Client: My target is the XisI protein from Cyanophyceae: MTHPNTRHYLLLDTGWDETGRVHAVVLHLRILGEKIYIESDGTERGVALELLELEIPKEDIVLGFIRPKSRHLTNFSVDLS

The starting design is a 64-residue minibinder: MRIRKQLDKNREMEIVDDGSGIVVIFVKRIFPDGNERVQMLIWQVSELKLYYQIAYIMTKYALQ

Computed backbone of the complex, before any changes:
């Protein structure tokens, strides 16, 4: 049994607006090994593109909000280590 | 440790660092209609190369 060495980075938006209660994950990124997992992306532009602009190679980015078996349909990492 | 800083007339930031390697940052906003929103960043401090790229993106969205 092992604990994976991972780090989590989470941005939550909470409060109230005209429709009622706001409680949402705006952005959830995770580092595992040498890869960044995008677990949730509530941004308009897309965090994957911003990571590419920061010179992170597409093979080091995993779209965590996509089922593992469907990730091969993207231009990003499948996470098969 | 807790640090509070008024960012502008409508936004206040609070940083909470308990020394465990987990940092929580709150950005509280008050809107003209009196509604209140709090954005909360939770992150684990790290010396990994990718940490700074992630810190840049996360703080950009928390502070915009």
């Amino acid at each position: 049994m092992t604990h994976p060495n991972t780090r989590h980075y989470l941005l939550l938006d909470t409060g109230w607006d005209e429709t009622g209660r706001v409680h949402a994950v705006v952005l959830h990124l995770r580092i595992l090994g040498e890869k960044i997992y995008i677990e949730s992306d509530g941004t308009e532009r897309g965090v994957a593109l911003e990571l590419l602009e920061l010179e992170i190679p597409k093979e080091d980015i995993v779209l965590g909000f996509i089922r593992p078996k469907s990730r091969h349909l993207t231009n990003f990492s499948v996470d098969l280590s | 440790m807790r640090i509070r800083k008024q960012l502008d007339k409508n936004r206040e930031m609070e940083i909470v660092d308990d020394g465990s390697g987990i940092v929580v940052i709150f950005v509280k906003r008050i809107f003209p209609d009196g509604n209140e929103r709090v954005q909360m960043l939770i992150w684990q401090v790290s010396e990994l190369k990718l940490y700074y790229q992630i810190a840049y993106i996360m703080t950009k969205y928390a502070l915009q």

Where do they meet?

Consultant: The binder's fourth strand pairs with a target strand, making backbone hydrogen bonds along the stretch from target His8 to Trp16. The binder's helix covers a hydrophobic patch that includes target Tyr9, Leu29, Ile31, Ile36 and Leu54. Every structure and binding effect discussed here is predicted by computation, not measured.

Client: Take arginine in place of Ile42. The isoleucine packs against target Leu10 and pairs with its backbone.

Consultant: That is a poorer predicted binder, so the starting design remains the current lead. No reliable pose emerges. A charged, flexible side chain probably suits the target's leucine less well than a hydrophobic, strand-favoring one.

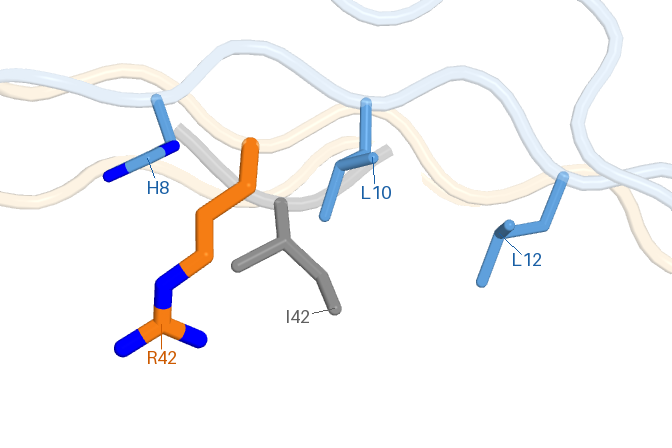
Arginine (orange) in place of Ile42 (gray), with target His8, Leu10 and Leu12 in blue. The close-ups each come from a single predicted structure, whose polar contacts are dashed; the text counts only contacts that most of the models share.

Client: What about aspartate in place of Gln44, glutamate in place of Tyr56, methionine in place of Ile57 and aspartate in place of Tyr61?

Consultant: Gln44 hydrogen-bonds to target His8 and Tyr9, while the others meet the target helix around Glu50 and Leu54. The modelled interface deteriorates, leaving the binder's placement uncertain. Added acids near target Glu50 may be repelled, but no single mutation can be blamed.

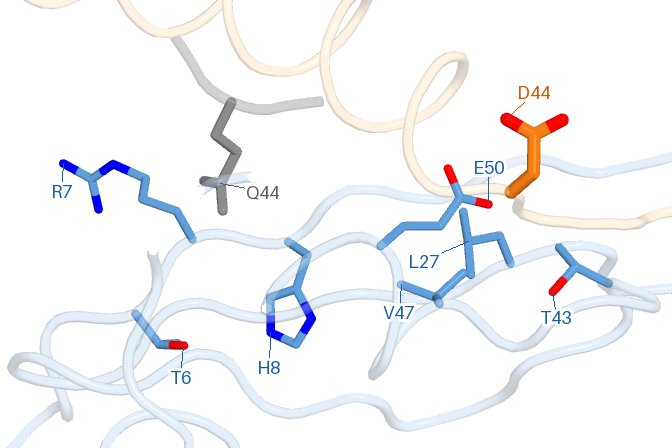
Aspartate in place of Gln44, overlaid on the earlier pose, with target residues including Arg7 and His8.

Client: Suppose we put glutamate in place of Ser46, phenylalanine in place of Tyr51, methionine in place of Ile57 and histidine in place of Tyr61.

Consultant: Ser46 touches target Arg7, Tyr51 touches target Tyr9, Ile57 lies against the target helix, and Tyr61 hydrogen-bonds to target Glu50. This variant underperforms in silico. Without a dependable pose, looser helix packing is only a guess.

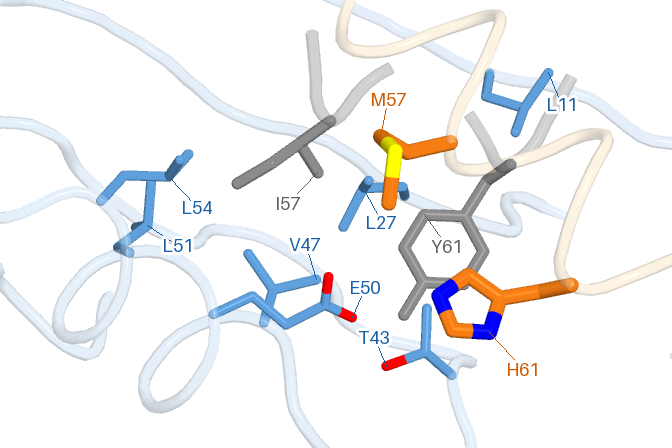
Methionine in place of Ile57 and histidine in place of Tyr61, overlaid on the earlier pose near target Glu50 and Leu54.

Client: And valine in place of Ile42, threonine in place of Ser46, arginine in place of Met58 and phenylalanine in place of Tyr61?

Consultant: Met58 nestles among target Tyr9, Leu10, Leu11, Leu27 and Leu29; the others contact target Leu10, Arg7 and Glu50. Predicted affinity decreases, with no clear docking. Burying arginine among leucines could be costly, though the accompanying mutations may contribute.

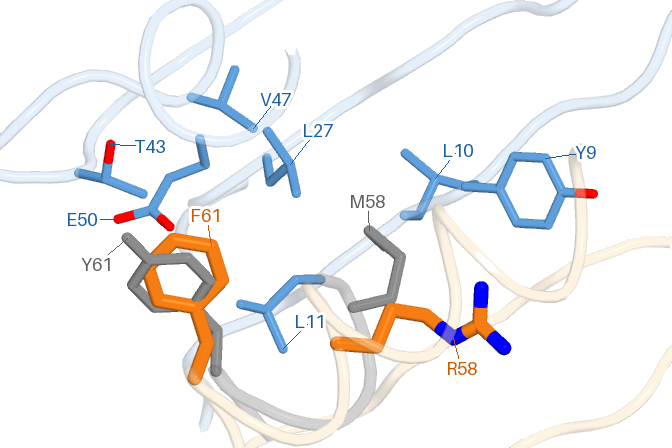
Arginine in place of Met58 and phenylalanine in place of Tyr61, with target Leu11, Leu27 and Glu50.

Client: Leu41 rests on target Leu11, which the binder's Ala62 just grazes. What happens with phenylalanine in place of Leu41 and isoleucine in place of Ala62?

Consultant: The pair is predicted to be harmful. The new contacts are uncertain, but both side chains grow, so they may crowd target Leu11.

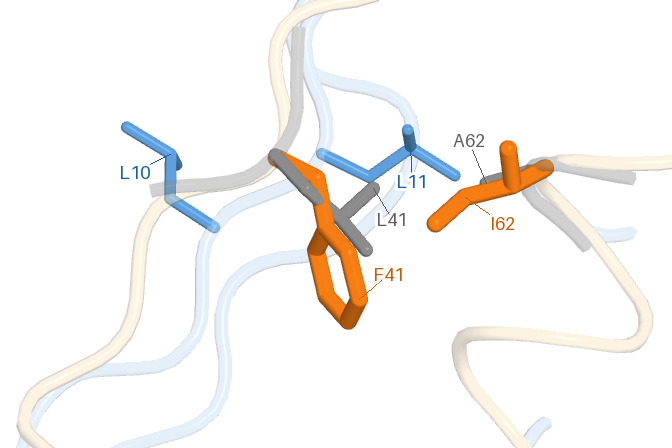
Phenylalanine in place of Leu41 and isoleucine in place of Ala62, with target Leu10 and Leu11.

Client: How about isoleucine in place of Val38 and glutamate in place of Ile54?

Consultant: Val38 pairs with the backbone of target Thr14, and Ile54 sits among target Tyr9, Leu29, Ile31 and Ile36. The result is a poorer predicted binder that cannot be placed reliably. I suspect the charge in that hydrophobic pocket, although it is not isolated here.

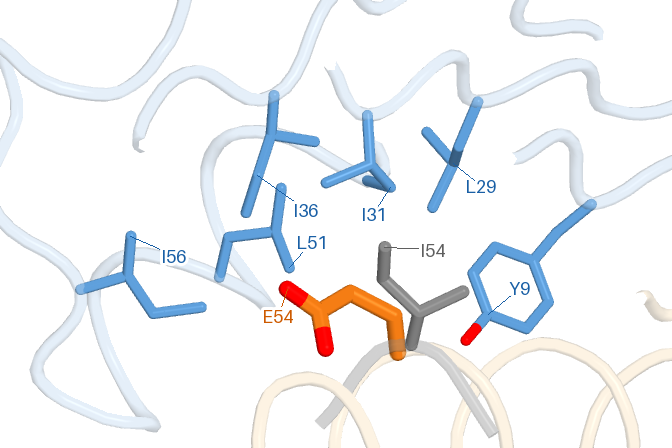
Glutamate in place of Ile54, with target Tyr9, Leu29, Ile31 and Ile36.

Client: In that same pocket, what does tyrosine in place of Ile54 do alone?

Consultant: It underperforms the current lead in silico and gives no convincing pose. The pocket probably accommodates a compact aliphatic group better than a large ring with a hydroxyl.

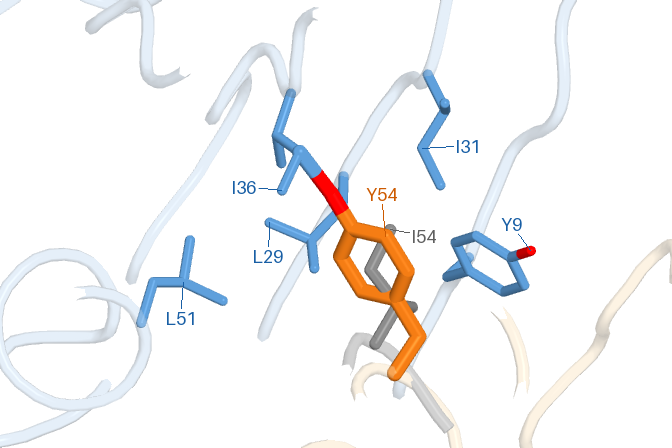
Tyrosine in place of Ile54, with target Tyr9, Leu29, Ile31 and Ile36.

Client: And phenylalanine in place of Leu41 by itself, at the contact with target Leu11?

Consultant: Predicted affinity decreases, so this mutation is unfavorable even with Ala62 intact. The binding geometry is unresolved, but the rigid ring may fit poorly there.

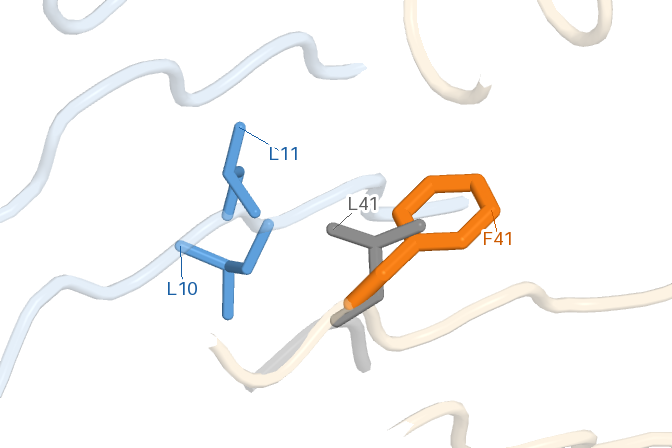
Phenylalanine in place of Leu41, beside target Leu10 and Leu11.

Client: Consider glycine in place of Gln39 and lysine in place of Leu41. The originals lie against target Asp13 and Leu11.

Consultant: The modelled interface deteriorates, with no trustworthy arrangement to inspect. Glycine may loosen the strand, and lysine brings charge to a hydrophobic contact; either could be responsible.

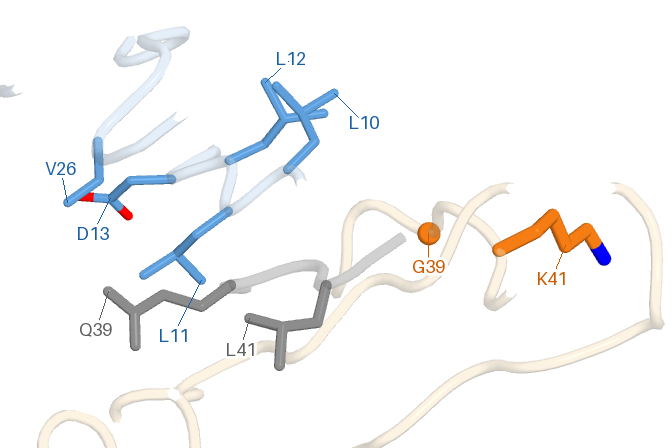
Glycine in place of Gln39 and lysine in place of Leu41, overlaid on the earlier pose near target Leu11 and Asp13.

Client: What about glutamate in place of Val38, which hydrogen-bonds to target Thr14 through its backbone?

Consultant: It is predicted to be harmful, and the pose is uncertain. Backbone contacts alone don't explain this. Valine's preference for strands may help hold the pairing in shape.

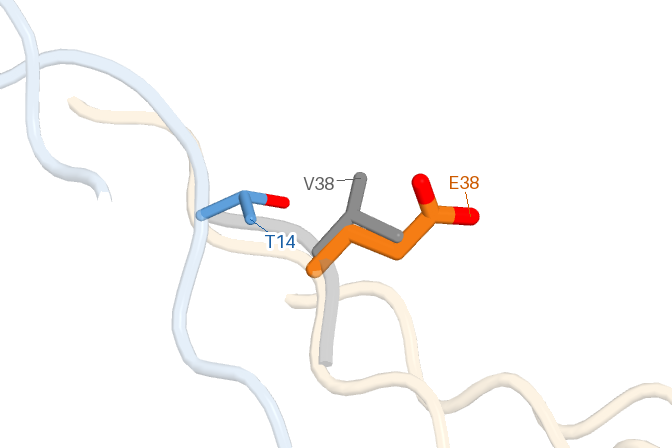
Glutamate in place of Val38, beside target Thr14.

Client: Now take isoleucine in place of Leu41, tyrosine in place of Trp43, tyrosine in place of Ile54 and isoleucine in place of Tyr61.

Consultant: In order, the originals contact the target's Leu11, Tyr9, hydrophobic pocket and Glu50. The variant is a poorer predicted binder, so the starting design is still the current lead. No pose is dependable. Tyr54 is unfavorable alone and may account for this, leaving the others hard to judge.

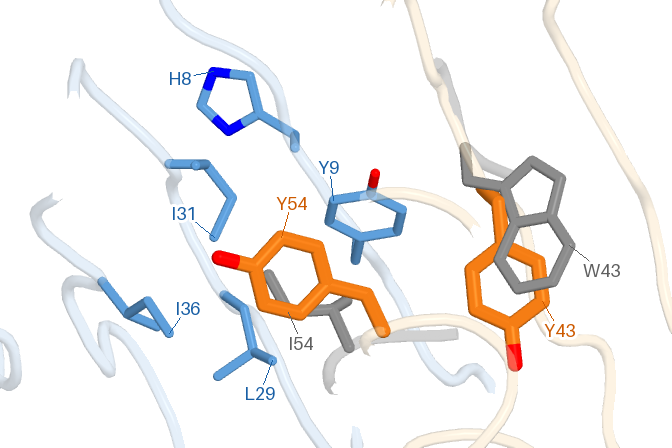
Tyrosine in place of both Ile54 and Trp43, with target Tyr9, Leu29 and Ile31.

Client: What of isoleucine in place of Met40 and methionine in place of Leu41? Met40 pairs with and packs against target Leu12, while Leu41 meets target Leu11.

Consultant: The modelled interface improves, and this becomes the current lead. Ile40 keeps both interactions with target Leu12, while Met41 only brushes target Leu10 and Leu11. The contacts don't explain the gain. Beta-branched isoleucine may steady the strand, but the two effects cannot be separated.

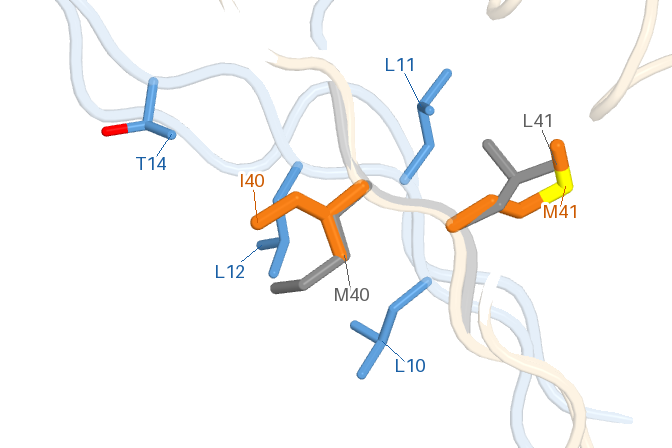
Isoleucine in place of Met40 and methionine in place of Leu41, with target Leu10, Leu11 and Leu12.

Client: From there, suppose we add asparagine in place of Glu36, tyrosine in place of Ile42, leucine in place of Gln53 and arginine in place of Ile57.

Consultant: Glu36 and Ile42 pair with target Trp16 and Leu10. Gln53 touches target Leu54 and Ile56, and Ile57 touches target Val47, Glu50, Leu51 and Leu54. Predicted affinity decreases sharply, and the binder has no settled position. Arginine may disrupt the hydrophobic contact between helices, though any of the four could contribute.

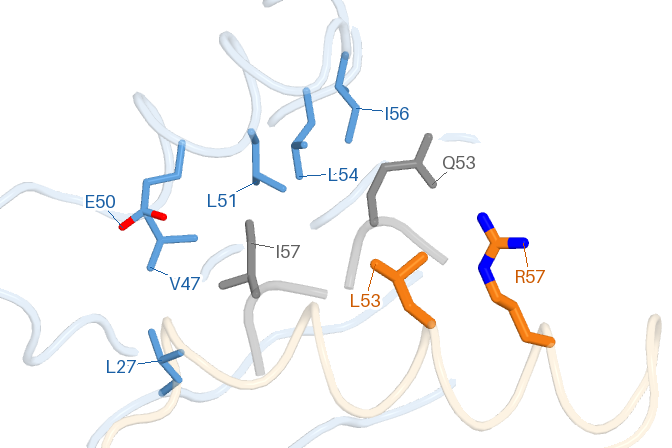
Arginine in place of Ile57 and leucine in place of Gln53, overlaid on the earlier pose near target Leu51, Leu54 and Ile56.

Client: And threonine in place of Ile57, on that target helix, with glutamate in place of Ala62, which skims target Leu11?

Consultant: That is a far poorer predicted binder, so the current lead stands. No reliable contacts can be read. Both mutations put polar groups beside hydrophobic target surface, which plausibly weakens packing.

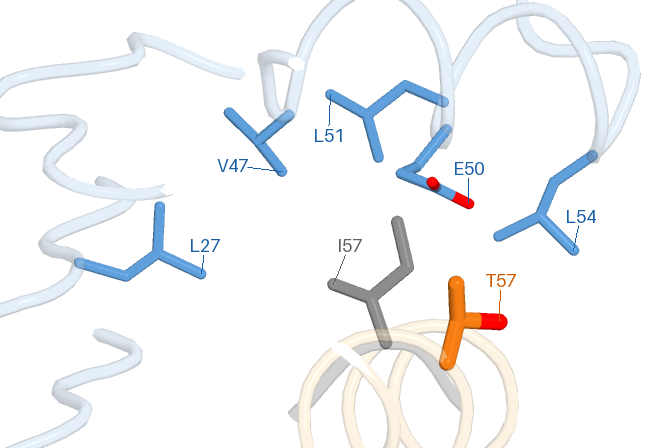
Threonine in place of Ile57, with target Val47, Glu50, Leu51 and Leu54.

Client: Trp43 lies against target Tyr9. What does leucine in place of Trp43 do?

Consultant: It outperforms the current lead in silico by a wide margin and is carried forward. Leu43 still meets target Tyr9. Gln39 gains a hydrogen bond to target Asp13, Gln44 gains packing with target His8, and Leu50 reaches target Glu34. Meanwhile, Ile40, Ser46 and Ile57 lose packing with target Leu12, Arg7 and Val47, respectively. The smaller side chain probably lets the binder settle more comfortably.

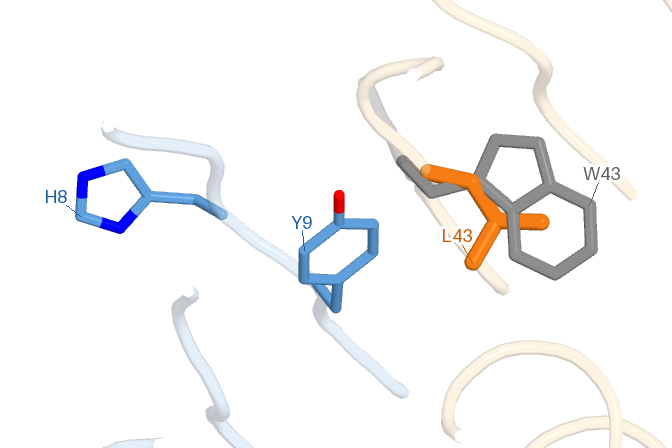
Leucine in place of Trp43, beside target His8 and Tyr9.

Client: What about lysine in place of Gln39, leucine in place of Met41, serine in place of Leu48 and lysine in place of Gln53?

Consultant: Gln39 hydrogen-bonds to target Asp13, and Gln53 rests on target Leu54 and Ile56. Met41 grazes target Leu10 and Leu11, as Leu48 does target Ile31 and Gly33. Predicted affinity increases, and all four are kept.

Lys39 touches target Asp13 without the hydrogen bond, and Leu41 again packs against target Leu11. Ser48 contacts target Ile31 and hydrogen-bonds to target Glu34, while Lys53 adds a hydrogen bond to the backbone of target Leu54. Restored packing and new polar contacts may both help, but no mutation earns the credit alone.

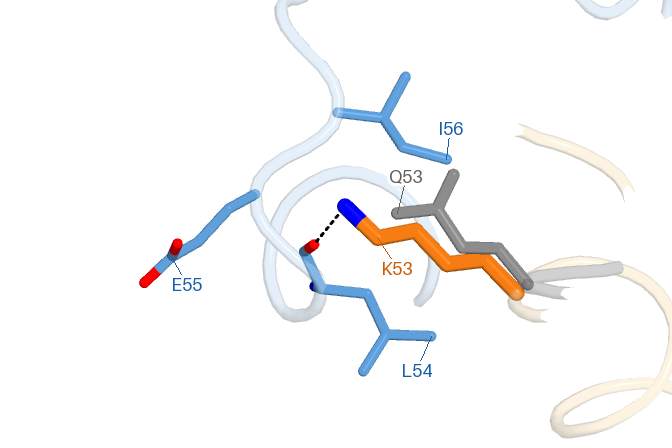
Lysine in place of Gln53, with target Leu54, Glu55 and Ile56.

Client: Which design comes out best overall?

Consultant: That last variant, a far better predicted binder than the start, with a confidently modelled interface: MRIRKQLDKNREMEIVDDGSGIVVIFVKRIFPDGNERVKILILQVSESKLYYKIAYIMTKYALQ

It differs from the start at Lys39, Ile40, Leu43, Ser48 and Lys53; position 41 is leucine again.

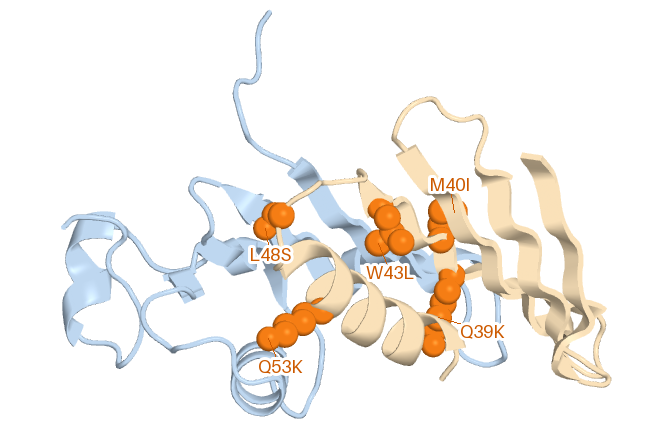
The final complex, with the target in pale blue, the binder in pale orange and side chains that differ from the start as orange spheres.

Client: So what does this target want from a binder?

Consultant: The predictions favor a paired strand from binder positions 36 to 44, with beta-branched residues at 38, 40 and 42 and leucine at 41 and 43. Leucine over tryptophan at 43 is the clearest single preference. On the binder's helix, they favor hydrophobic Leu50, Ile54, Ile57 and Met58 covering the target's nonpolar patch.

Polar contacts surround that core in the model: Arg37 forms salt bridges with target Asp13 and Asp17, Lys60 and Tyr61 engage target Glu50, and Ser48 and Lys53 supply hydrogen bonds.

The predictions disfavor glutamate at 38, arginine at 42, phenylalanine at 41 and tyrosine at 54. Less certainly, because those mutations come in groups, they also argue against charged or polar side chains at 54, 57 and 58.